The starting design was an antibody Fv whose heavy and light chains lay across a helix and the neighbouring strands and loops of a DUF6894 domain-containing protein from Hyphomicrobiales. All structures here were computed, and every gain, loss or tie is likewise an estimate, not a measurement.

Target: MKRYYFDLYNGDGLVSDENGQLFESPEQARAEAIRILHDIARDEMPDRDLVKITLKMRDTGGTQVLEASLTLNAAWTA

Starting design: VH: QVQLQESGAEVMKPGASVKISCKATGYTFTDYYMEWMKQRPGGGLEYIGEIDPEDGDTYYNEKFKGKATFTADTSSNTAYMQLSSLTSEDSAVYYCARRGYTIKYWGQGTTLTVSS VL: DIELTQSPATLSVTPGDSVSLSCRASQSVTFSLHWYQQKSHEPPRLLIKYAKQLASGIPSRFSGSGSGTDFTLSINSVETEDFGMYFCGQRYYSTLTFGGGTKLEIK

The two are predicted to dock like this:
């Protein structure tokens, strides 16, 4: 079991995870990060032409060990 | 603009069944699950479950299995919840809501009164 | 399922007072705790998302803090329109759950 921390960057500012969560493996933590990112993006995307959402995962030492981003950029072309 | 319009208030006898509707406008109906919540007078909100309008797949909170049944009609962009074998414990306000990580869009609520 | 416990159940205040409402989760939800306001005979309205971010159109007298298991909603200088019910809600892992609510009422 290792503790990982998730930080959200969604254009409305940074939301830091101060408590973290225990996972049985880094792969399990990664899967959770991607699930959270997908859920947040689904909330945001239908209402915007530009969405960039980043979820960063930190270990106990404060080192970023994963970054996952989703970007939608819709623009009319002339 | 996203809008969820529920059917009107119902007064029912114990043992009956009722079907509450939720008509969605302002977005693509099949792109989001529709969720249902129960709120008793003076009480908190309970999640009943959800339906995927695209294929009719459903999930029910264990507490409501056998009580609630969800359907959806993509031709009218309307989700339905049927409550069966009504008792006084089913008297509550029922909300539909578009599924999200946050719940931004709610129906106006349908008041159900079950009385003898 | 993640259980959310809100306190106090009722909070009686005079307009102009500042207040804090508590929500405690049975296990960590990271920042994925949301606050809703419900006025009489209305559906809930999203107030604070992701523990700390104001939803669109919400006055700045509302703020949120906390992460993990302990969360606080603060209202600076309560206005008469703020009276009603406040719920925390989460969908971090599984089934959507809500706290039991805090009733904010006029003293």
């Amino acid at each position: 079991m290792k503790r990982y921390y998730f930080d959200l960057y969604n254009g409305d500012g940074l939301v830091s995870d101060e408590n973290g969560q225990l996972f049985e493996s880094p792969e399990q933590a990664r899967a959770e990060a991607i699930r959270i990112l997908h859920d947040i993006a689904r909330d945001e995307m239908p209402d915007r032409d530009l969405v960039k959402i980043t979820l960063k995962m930190r270990d106990t030492g404060g080192t970023q060990v994963l970054e996952a981003s989703l970007t939608l950029n819709a623009a009319w072309t002339a | 603009q996203v809008q969820l319009q529920e059917s009107g208030a119902e007064v029912m006898k114990p043992g009956a069944s009722v079907k509450i509707s939720c008509k969605a406008t302002g977005y693509t109906f099949t792109d989001y699950y529709m969720e249902w919540m129960k709120q008793r007078p003076g009480g908190g909100l309970e999640y009943i479950g959800e339906i995927d309008p695209e294929d009719g797949d459903t999930y029910y909170n264990e507490k409501f299995k056998g009580k609630a049944t969800f359907t959806a009609d993509t031709s009218s962009n309307t989700a339905y919840m049927q409550l069966s074998s009504l008792t006084s414990e089913d008297s509550a306000v029922y909300y539909c809501a578009r599924r999200g990580y946050t719940i931004k869009y709610w129906g106006q609520g349908t008041t159900l009164t079950v009385s003898s | 399922d993640i259980e959310l416990t809100q306190s106090p159940a009722t909070l009686s205040v005079t307009p102009g007072d500042s207040v804090s409402l508590s929500c405690r989760a049975s296990q960590s939800v990271t920042f994925s705790l949301h606050w809703y306001q419900q006025k009489s005979h209305e559906p809930p309205r999203l107030l604070i998302k992701y523990a700390k971010q104001l939803a669109s159109g919400i006055p700045s007298r509302f703020s949120g803090s906390g992460s993990g298991t302990d969360f606080t909603l603060s209202i600076n200088s309560v206005e008469t329109e703020d009276f009603g019910m406040y719920f925390c809600g989460q969908r971090y892992y599984s089934t959507l759950t809500f706290g039991g609510g805090t009733k904010l009422e006029i003293k």

Numbering is sequential along each chain, and antibody residues are marked heavy or light. Heavy CDR-H3 rested on the target's helix at Asp39, Ile40 and Asp43. Light Phe31 and Tyr50 covered a hydrophobic patch around target Leu8, while CDR-L3 reached Gln21. Each variant was made from the incumbent, the best design so far.

## Variant 1: light 93

Swapping light Tyr93 to Arg in CDR-L3 was predicted to be harmless. The tyrosine had packed against target Gln21 and hydrogen-bonded to it, whereas the arginine formed a salt bridge with Glu32 on the helix. One polar contact seemed to pay for the other, and the incumbent stayed.

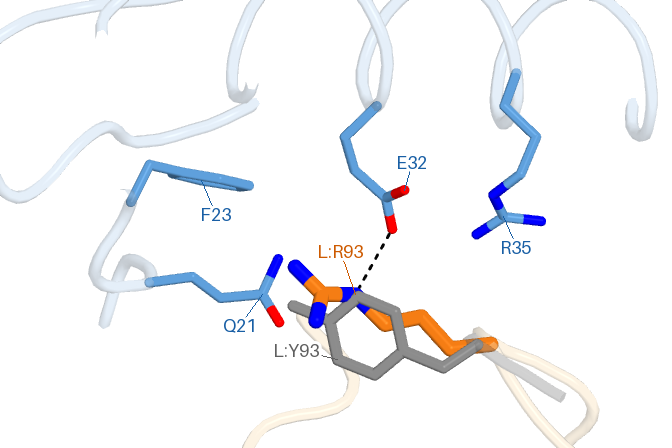
Light Tyr93 to Arg near target Gln21 and Glu32, with the old side chain gray, the new one orange and target residues blue. Each close-up shows one of several predicted models, with close polar atoms joined by dashes; the discussion ignores those that don't recur across predictions.

## Variant 2: heavy 103 and 104

Heavy Ile103 to Phe with heavy Lys104 to Gln, both in CDR-H3, ranked level with the incumbent and was not kept. Neither residue at 103 made lasting contact. Gln104 lost the lysine's salt bridge to target Asp47 and its hydrogen bond to the Asp43 backbone. Heavy Arg99 gained a salt bridge to Asp43, which may have compensated.

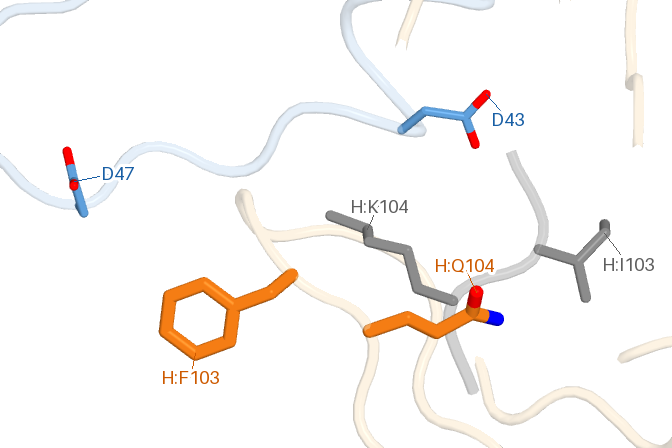
Heavy Ile103 to Phe and Lys104 to Gln, with target Asp43 and Asp47.

## Variant 3: light 50 and 93

With light Tyr50 to Asn and light Tyr93 to Arg, computed binding hardly moved. The smaller Asn50 in CDR-L2 still touched target Leu8 but no longer reached Ile40, and Arg93 again traded Gln21 for Glu32. The shorter reach at 50 appeared tolerable here, but neither swap was retained.

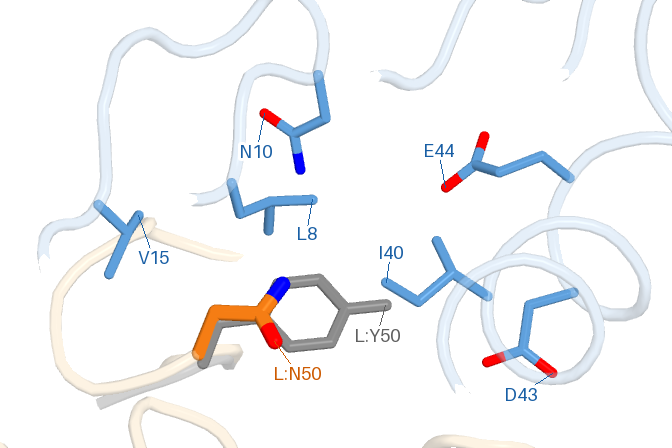
Light Tyr50 to Asn, with target Leu8, Ile40 and Glu44.

## Variant 4: heavy 100 and light 92

Heavy Gly100 to Val together with light Tyr92 to Phe ranked worse, and the pair was dropped. No reliable pose emerged. Gly100 had only grazed target Asp43, while Tyr92 had packed on Gln21 and Ile36 and hydrogen-bonded to Gln21. Valine may have restricted CDR-H3, or the missing hydroxyl may have mattered.

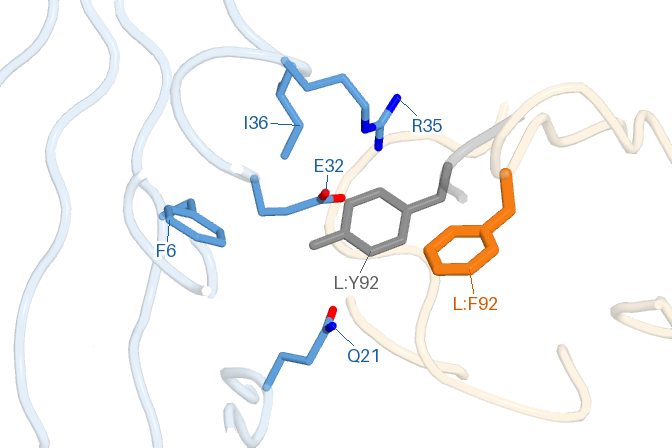
Light Tyr92 to Phe, laid onto the earlier design's pose, with target Gln21, Arg35 and Ile36.

## Variant 5: light 92

On its own, light Tyr92 to Ile left computed binding about the same, so the incumbent stood. Isoleucine barely reached target Gln21 and gave up the tyrosine's other contacts. The hydroxyl thus looked dispensable, which shifted suspicion in the previous variant toward heavy Val100 without proving the case.

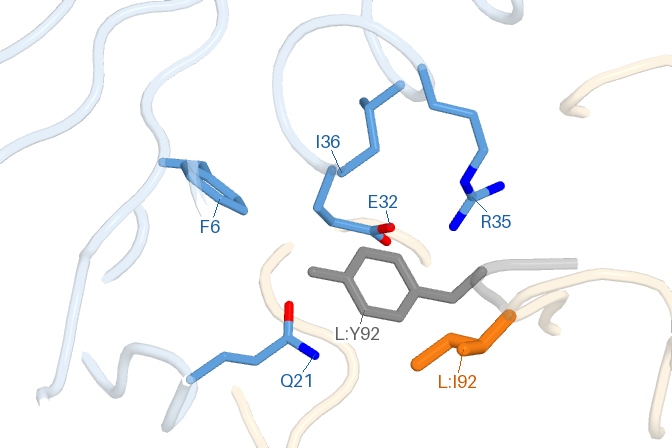
Light Tyr92 to Ile, with target Gln21, Arg35 and Ile36.

## Variant 6: heavy 32 and light 31

Combining heavy Tyr32 to His with light Phe31 to Tyr was predicted to be harmful. The variant had no dependable placement and was discarded. Tyr32 in CDR-H1 had rested on target Pro46, and Phe31 in CDR-L1 had sat among Phe6, Leu8, Val15, Ile36 and Leu55. Burying a hydroxyl in that oily patch could be costly, though the histidine might equally have been responsible.

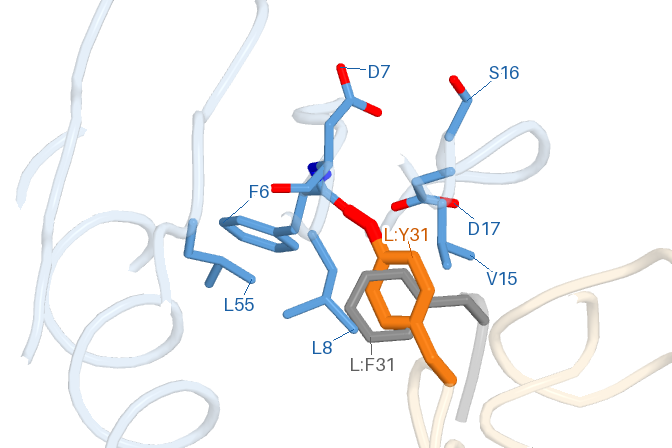
Light Phe31 to Tyr, with target Phe6, Leu8, Val15 and Leu55.

## Variant 7: light 30 and 52

Computed binding went down with light Thr30 to Asn and light Lys52 to His, and neither was kept. Thr30 had packed on Asp17 in a target loop, and Lys52 had brushed Ser16 and Glu18. Losing threonine's shape, or a positive charge beside this acidic loop, might have hurt, but the new pose was too uncertain to tell.

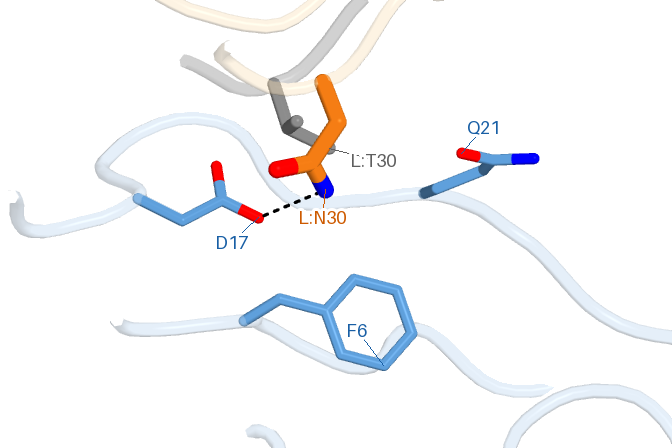
Light Thr30 to Asn, with target Phe6, Asp17 and Gln21.

## Variant 8: light 94

Light Ser94 to Asp in CDR-L3 was expected to give a stronger binder, and it became the incumbent. The serine had made no steady contact, and the aspartate lay near target Asp39, a like charge, so its own contacts did not explain the gain. The benefit may have been indirect: light Tyr93 moved its hydrogen bond from Gln21 to Glu32, and light Tyr50 gained packing on Glu44. Heavy Lys104 lost its salt bridge to Asp47.

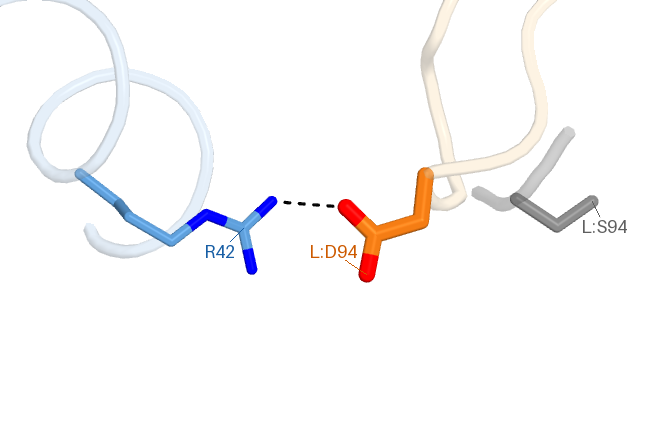
Light Ser94 to Asp, with the old binder laid onto the new pose and target Arg42 drawn.

## Variant 9: light 29 and 93

Light Val29 to Ser with light Tyr93 to Arg ranked better, and both were carried forward. Ser29 lightly touched target Asp17 and Gln21, where valine had made no steady contact. Tyr93 had engaged Glu32 and Arg35. In a shifted pose, Arg93 lay along Gln21, Phe23 and Glu32 and hydrogen-bonded to the Leu22 backbone, while heavy Arg99 gained a salt bridge to Asp39. Since the arginine had been neutral earlier, any benefit from it probably depended on light Ser29 or Asp94.

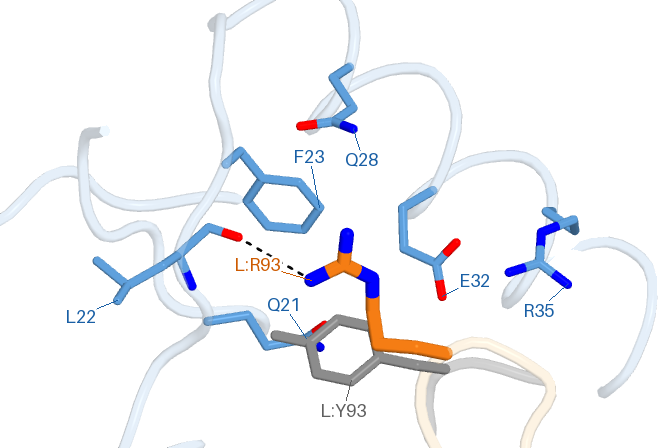
Light Tyr93 to Arg, with the old binder laid onto the new pose, beside target Gln21, Leu22, Phe23 and Glu32.

## Variant 10: light 31 and 96

The swaps light Phe31 to Ile and light Leu96 to Val were together predicted to be helpful, giving a new incumbent. Of phenylalanine's broad hydrophobic footprint, Ile31 kept only target Val15. Position 96 had no steady contact before or after. Light Thr30, however, gained a hydrogen bond to the Glu18 backbone, and light Asp94 no longer sat close to Asp39. A smaller nonpolar residue may have let CDR-L1 settle against the target loop, although the swaps were not tested apart.

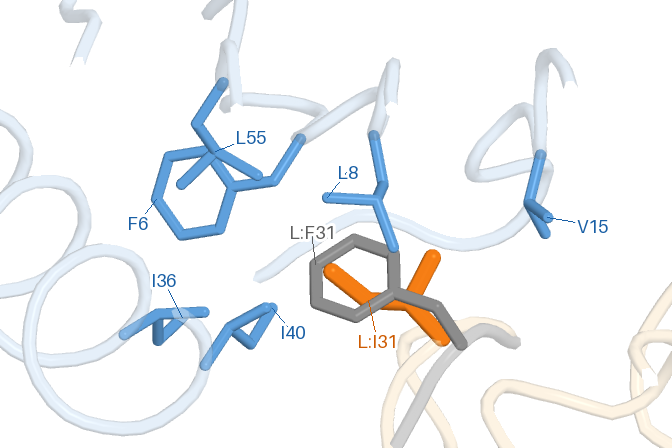
Light Phe31 to Ile, with target Phe6, Leu8, Val15 and Ile36.

## Variant 11: heavy 31 and light 29

Heavy Asp31 to Glu plus light Ser29 to Thr was expected to make a weaker binder and was set aside. Either acid barely touched target Arg42, but neighbouring heavy Tyr32 lost its hydrogen bond to that residue's backbone. Thr29 packed on Phe6, Asp17 and Gly20 as well as serine's partner, Gln21. Wider contact did not ensure a better fit, perhaps because the added methyl crowded the loop.

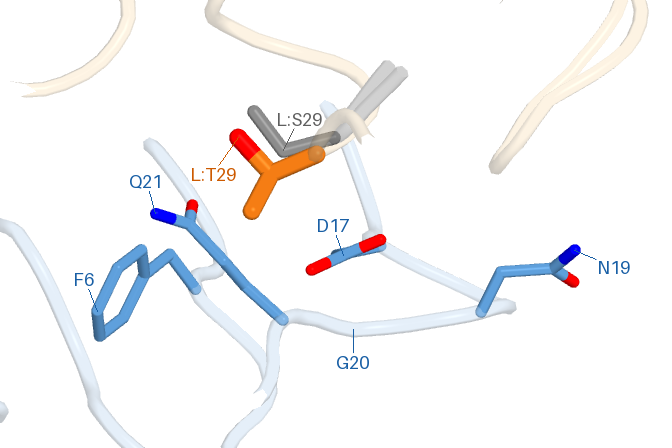
Light Ser29 to Thr, with target Phe6, Asp17, Gly20 and Gln21.

## Variant 12: light 28 and 95

Computed binding went up with light Ser28 to Asn and light Thr95 to Leu, and this variant took over as incumbent. Asn28 in CDR-L1 kept the backbone hydrogen bond to target Asn19 and added a bond to Gln21, a natural partner for another amide. Light Ser29 exchanged packing on Gln21 for a hydrogen bond to Asp17. This polar network was the likelier cause, since neither residue at 95 held the target, but an effect of leucine on CDR-L3 remained possible.

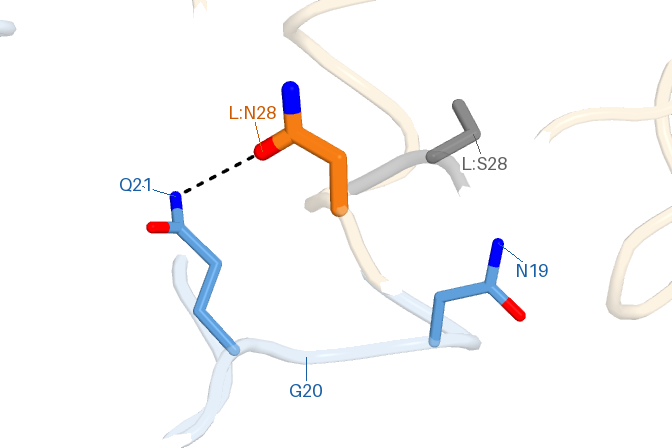
Light Ser28 to Asn, with target Asn19, Gly20 and Gln21.

## Variant 13: heavy 102 and light 30

Swapping heavy Thr102 to Lys and light Thr30 to Lys ranked worse, leaving the incumbent in place. Lys102 formed salt bridges with target Asp43 and Glu44, and Lys30 with Glu18. Yet the threonines' side-chain hydrogen bonds to Asp43 and Asp17 disappeared, as did the bond to the Glu18 backbone. Flexible, exposed salt bridges apparently did not repay the loss of short, well-placed hydroxyls.

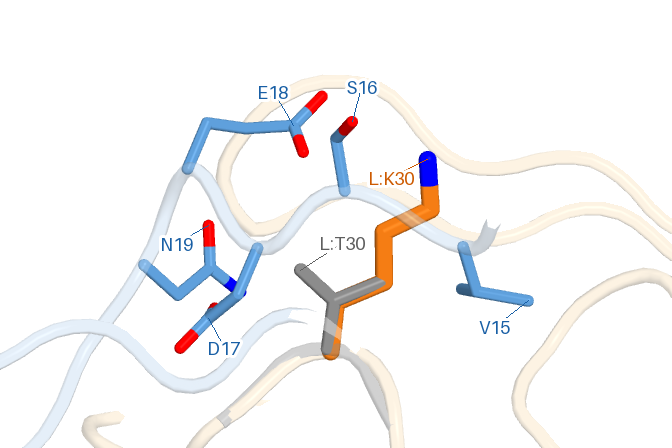
Light Thr30 to Lys, with target Val15, Asp17 and Glu18.

## Variant 14: heavy 99 and light 50

Computed binding fell sharply with heavy Arg99 to Lys and light Tyr50 to Leu, and both were rejected. Lys99 kept its charge but lost the salt bridge to target Asp39. Leu50 packed on Leu8 and Val15, giving up Ile40 and the hydrogen bond to Glu44. Light Asn28 and Ser29 also lost bonds, to Gln21 and Asp17 respectively. Both swaps loosened the hold on the helix, though the earlier tolerance of Asn50 cautioned against blaming leucine alone.

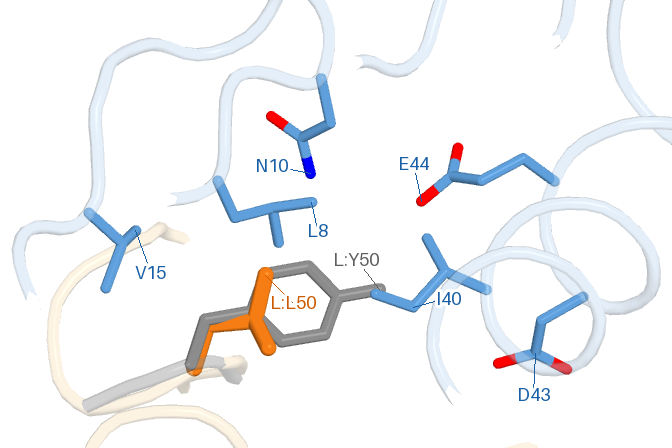
Light Tyr50 to Leu, with target Leu8, Val15, Ile40 and Glu44.

## Variant 15: heavy 101 and light 29

Heavy Tyr101 to Val with light Ser29 to Ala ranked far worse, yielded no trustworthy pose and was not adopted. Tyr101 had spanned target Ile36, Asp39 and Ile40, a stretch valine was probably too short to cover. Alanine lacked the hydroxyl with which Ser29 had bonded to Asp17 and Gln21. Either loss, or both, could have undone the fit.

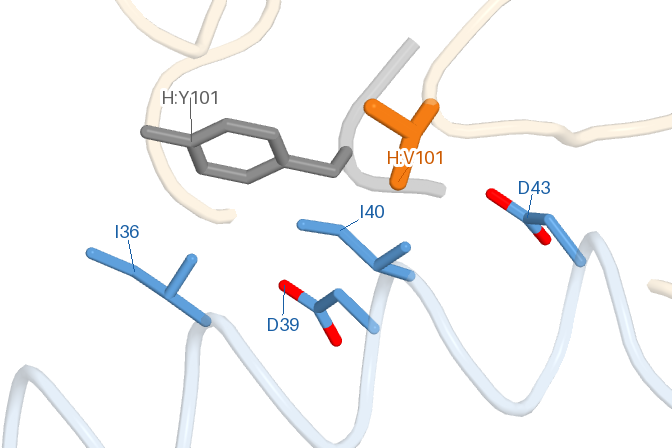
Heavy Tyr101 to Val, with target Ile36, Asp39, Ile40 and Asp43.

## What the target wants

Variant 12 was the best design overall. It ranked far better than the start and had a confidently predicted interface. All its swaps were in the light chain: Asn28, Ser29, Ile31, Arg93, Asp94, Leu95 and Val96.

Final design: VH: QVQLQESGAEVMKPGASVKISCKATGYTFTDYYMEWMKQRPGGGLEYIGEIDPEDGDTYYNEKFKGKATFTADTSSNTAYMQLSSLTSEDSAVYYCARRGYTIKYWGQGTTLTVSS VL: DIELTQSPATLSVTPGDSVSLSCRASQNSTISLHWYQQKSHEPPRLLIKYAKQLASGIPSRFSGSGSGTDFTLSINSVETEDFGMYFCGQRYRDLVTFGGGTKLEIK

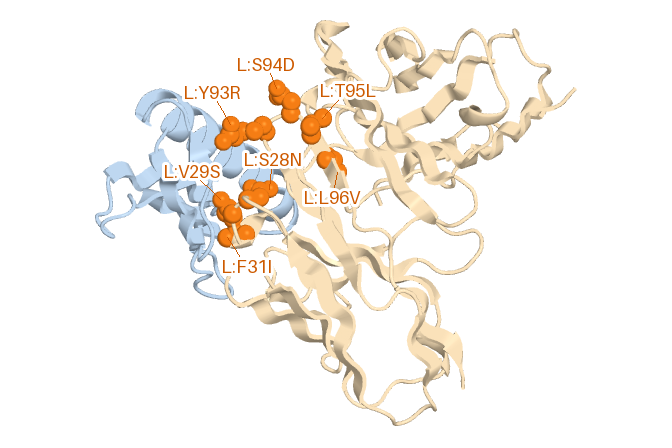
The final complex, with the target pale blue, the binder pale orange and side chains that differ from the start as orange spheres.

Along the target's helix, the predictions favored keeping heavy Arg99 to pair with Asp39, aromatic heavy Tyr101 over Ile36 and Ile40, and heavy Thr102 to bond with Asp43. From Asp17 to Gln21, they favored compact hydrogen-bonding side chains, supplied by light Asn28, Ser29 and Thr30. The Leu8 and Val15 patch suited nonpolar light Ile31, with light Tyr50 bridging from Leu8 to the helix. In CDR-L3, they favored long light Arg93 reaching Leu22 and Phe23, beside acidic light Asp94, which ended up paired with target Arg35. Light 92 and heavy 104 appeared more forgiving.

Most swaps came in pairs, so the cautions are tentative. The predictions disfavored replacing the contacting threonines with lysines merely to match the target's acids, shrinking heavy 99 or 101, filling out heavy Gly100, adding a hydroxyl to the ring at light 31, and either enlarging light Ser29 or removing its hydroxyl.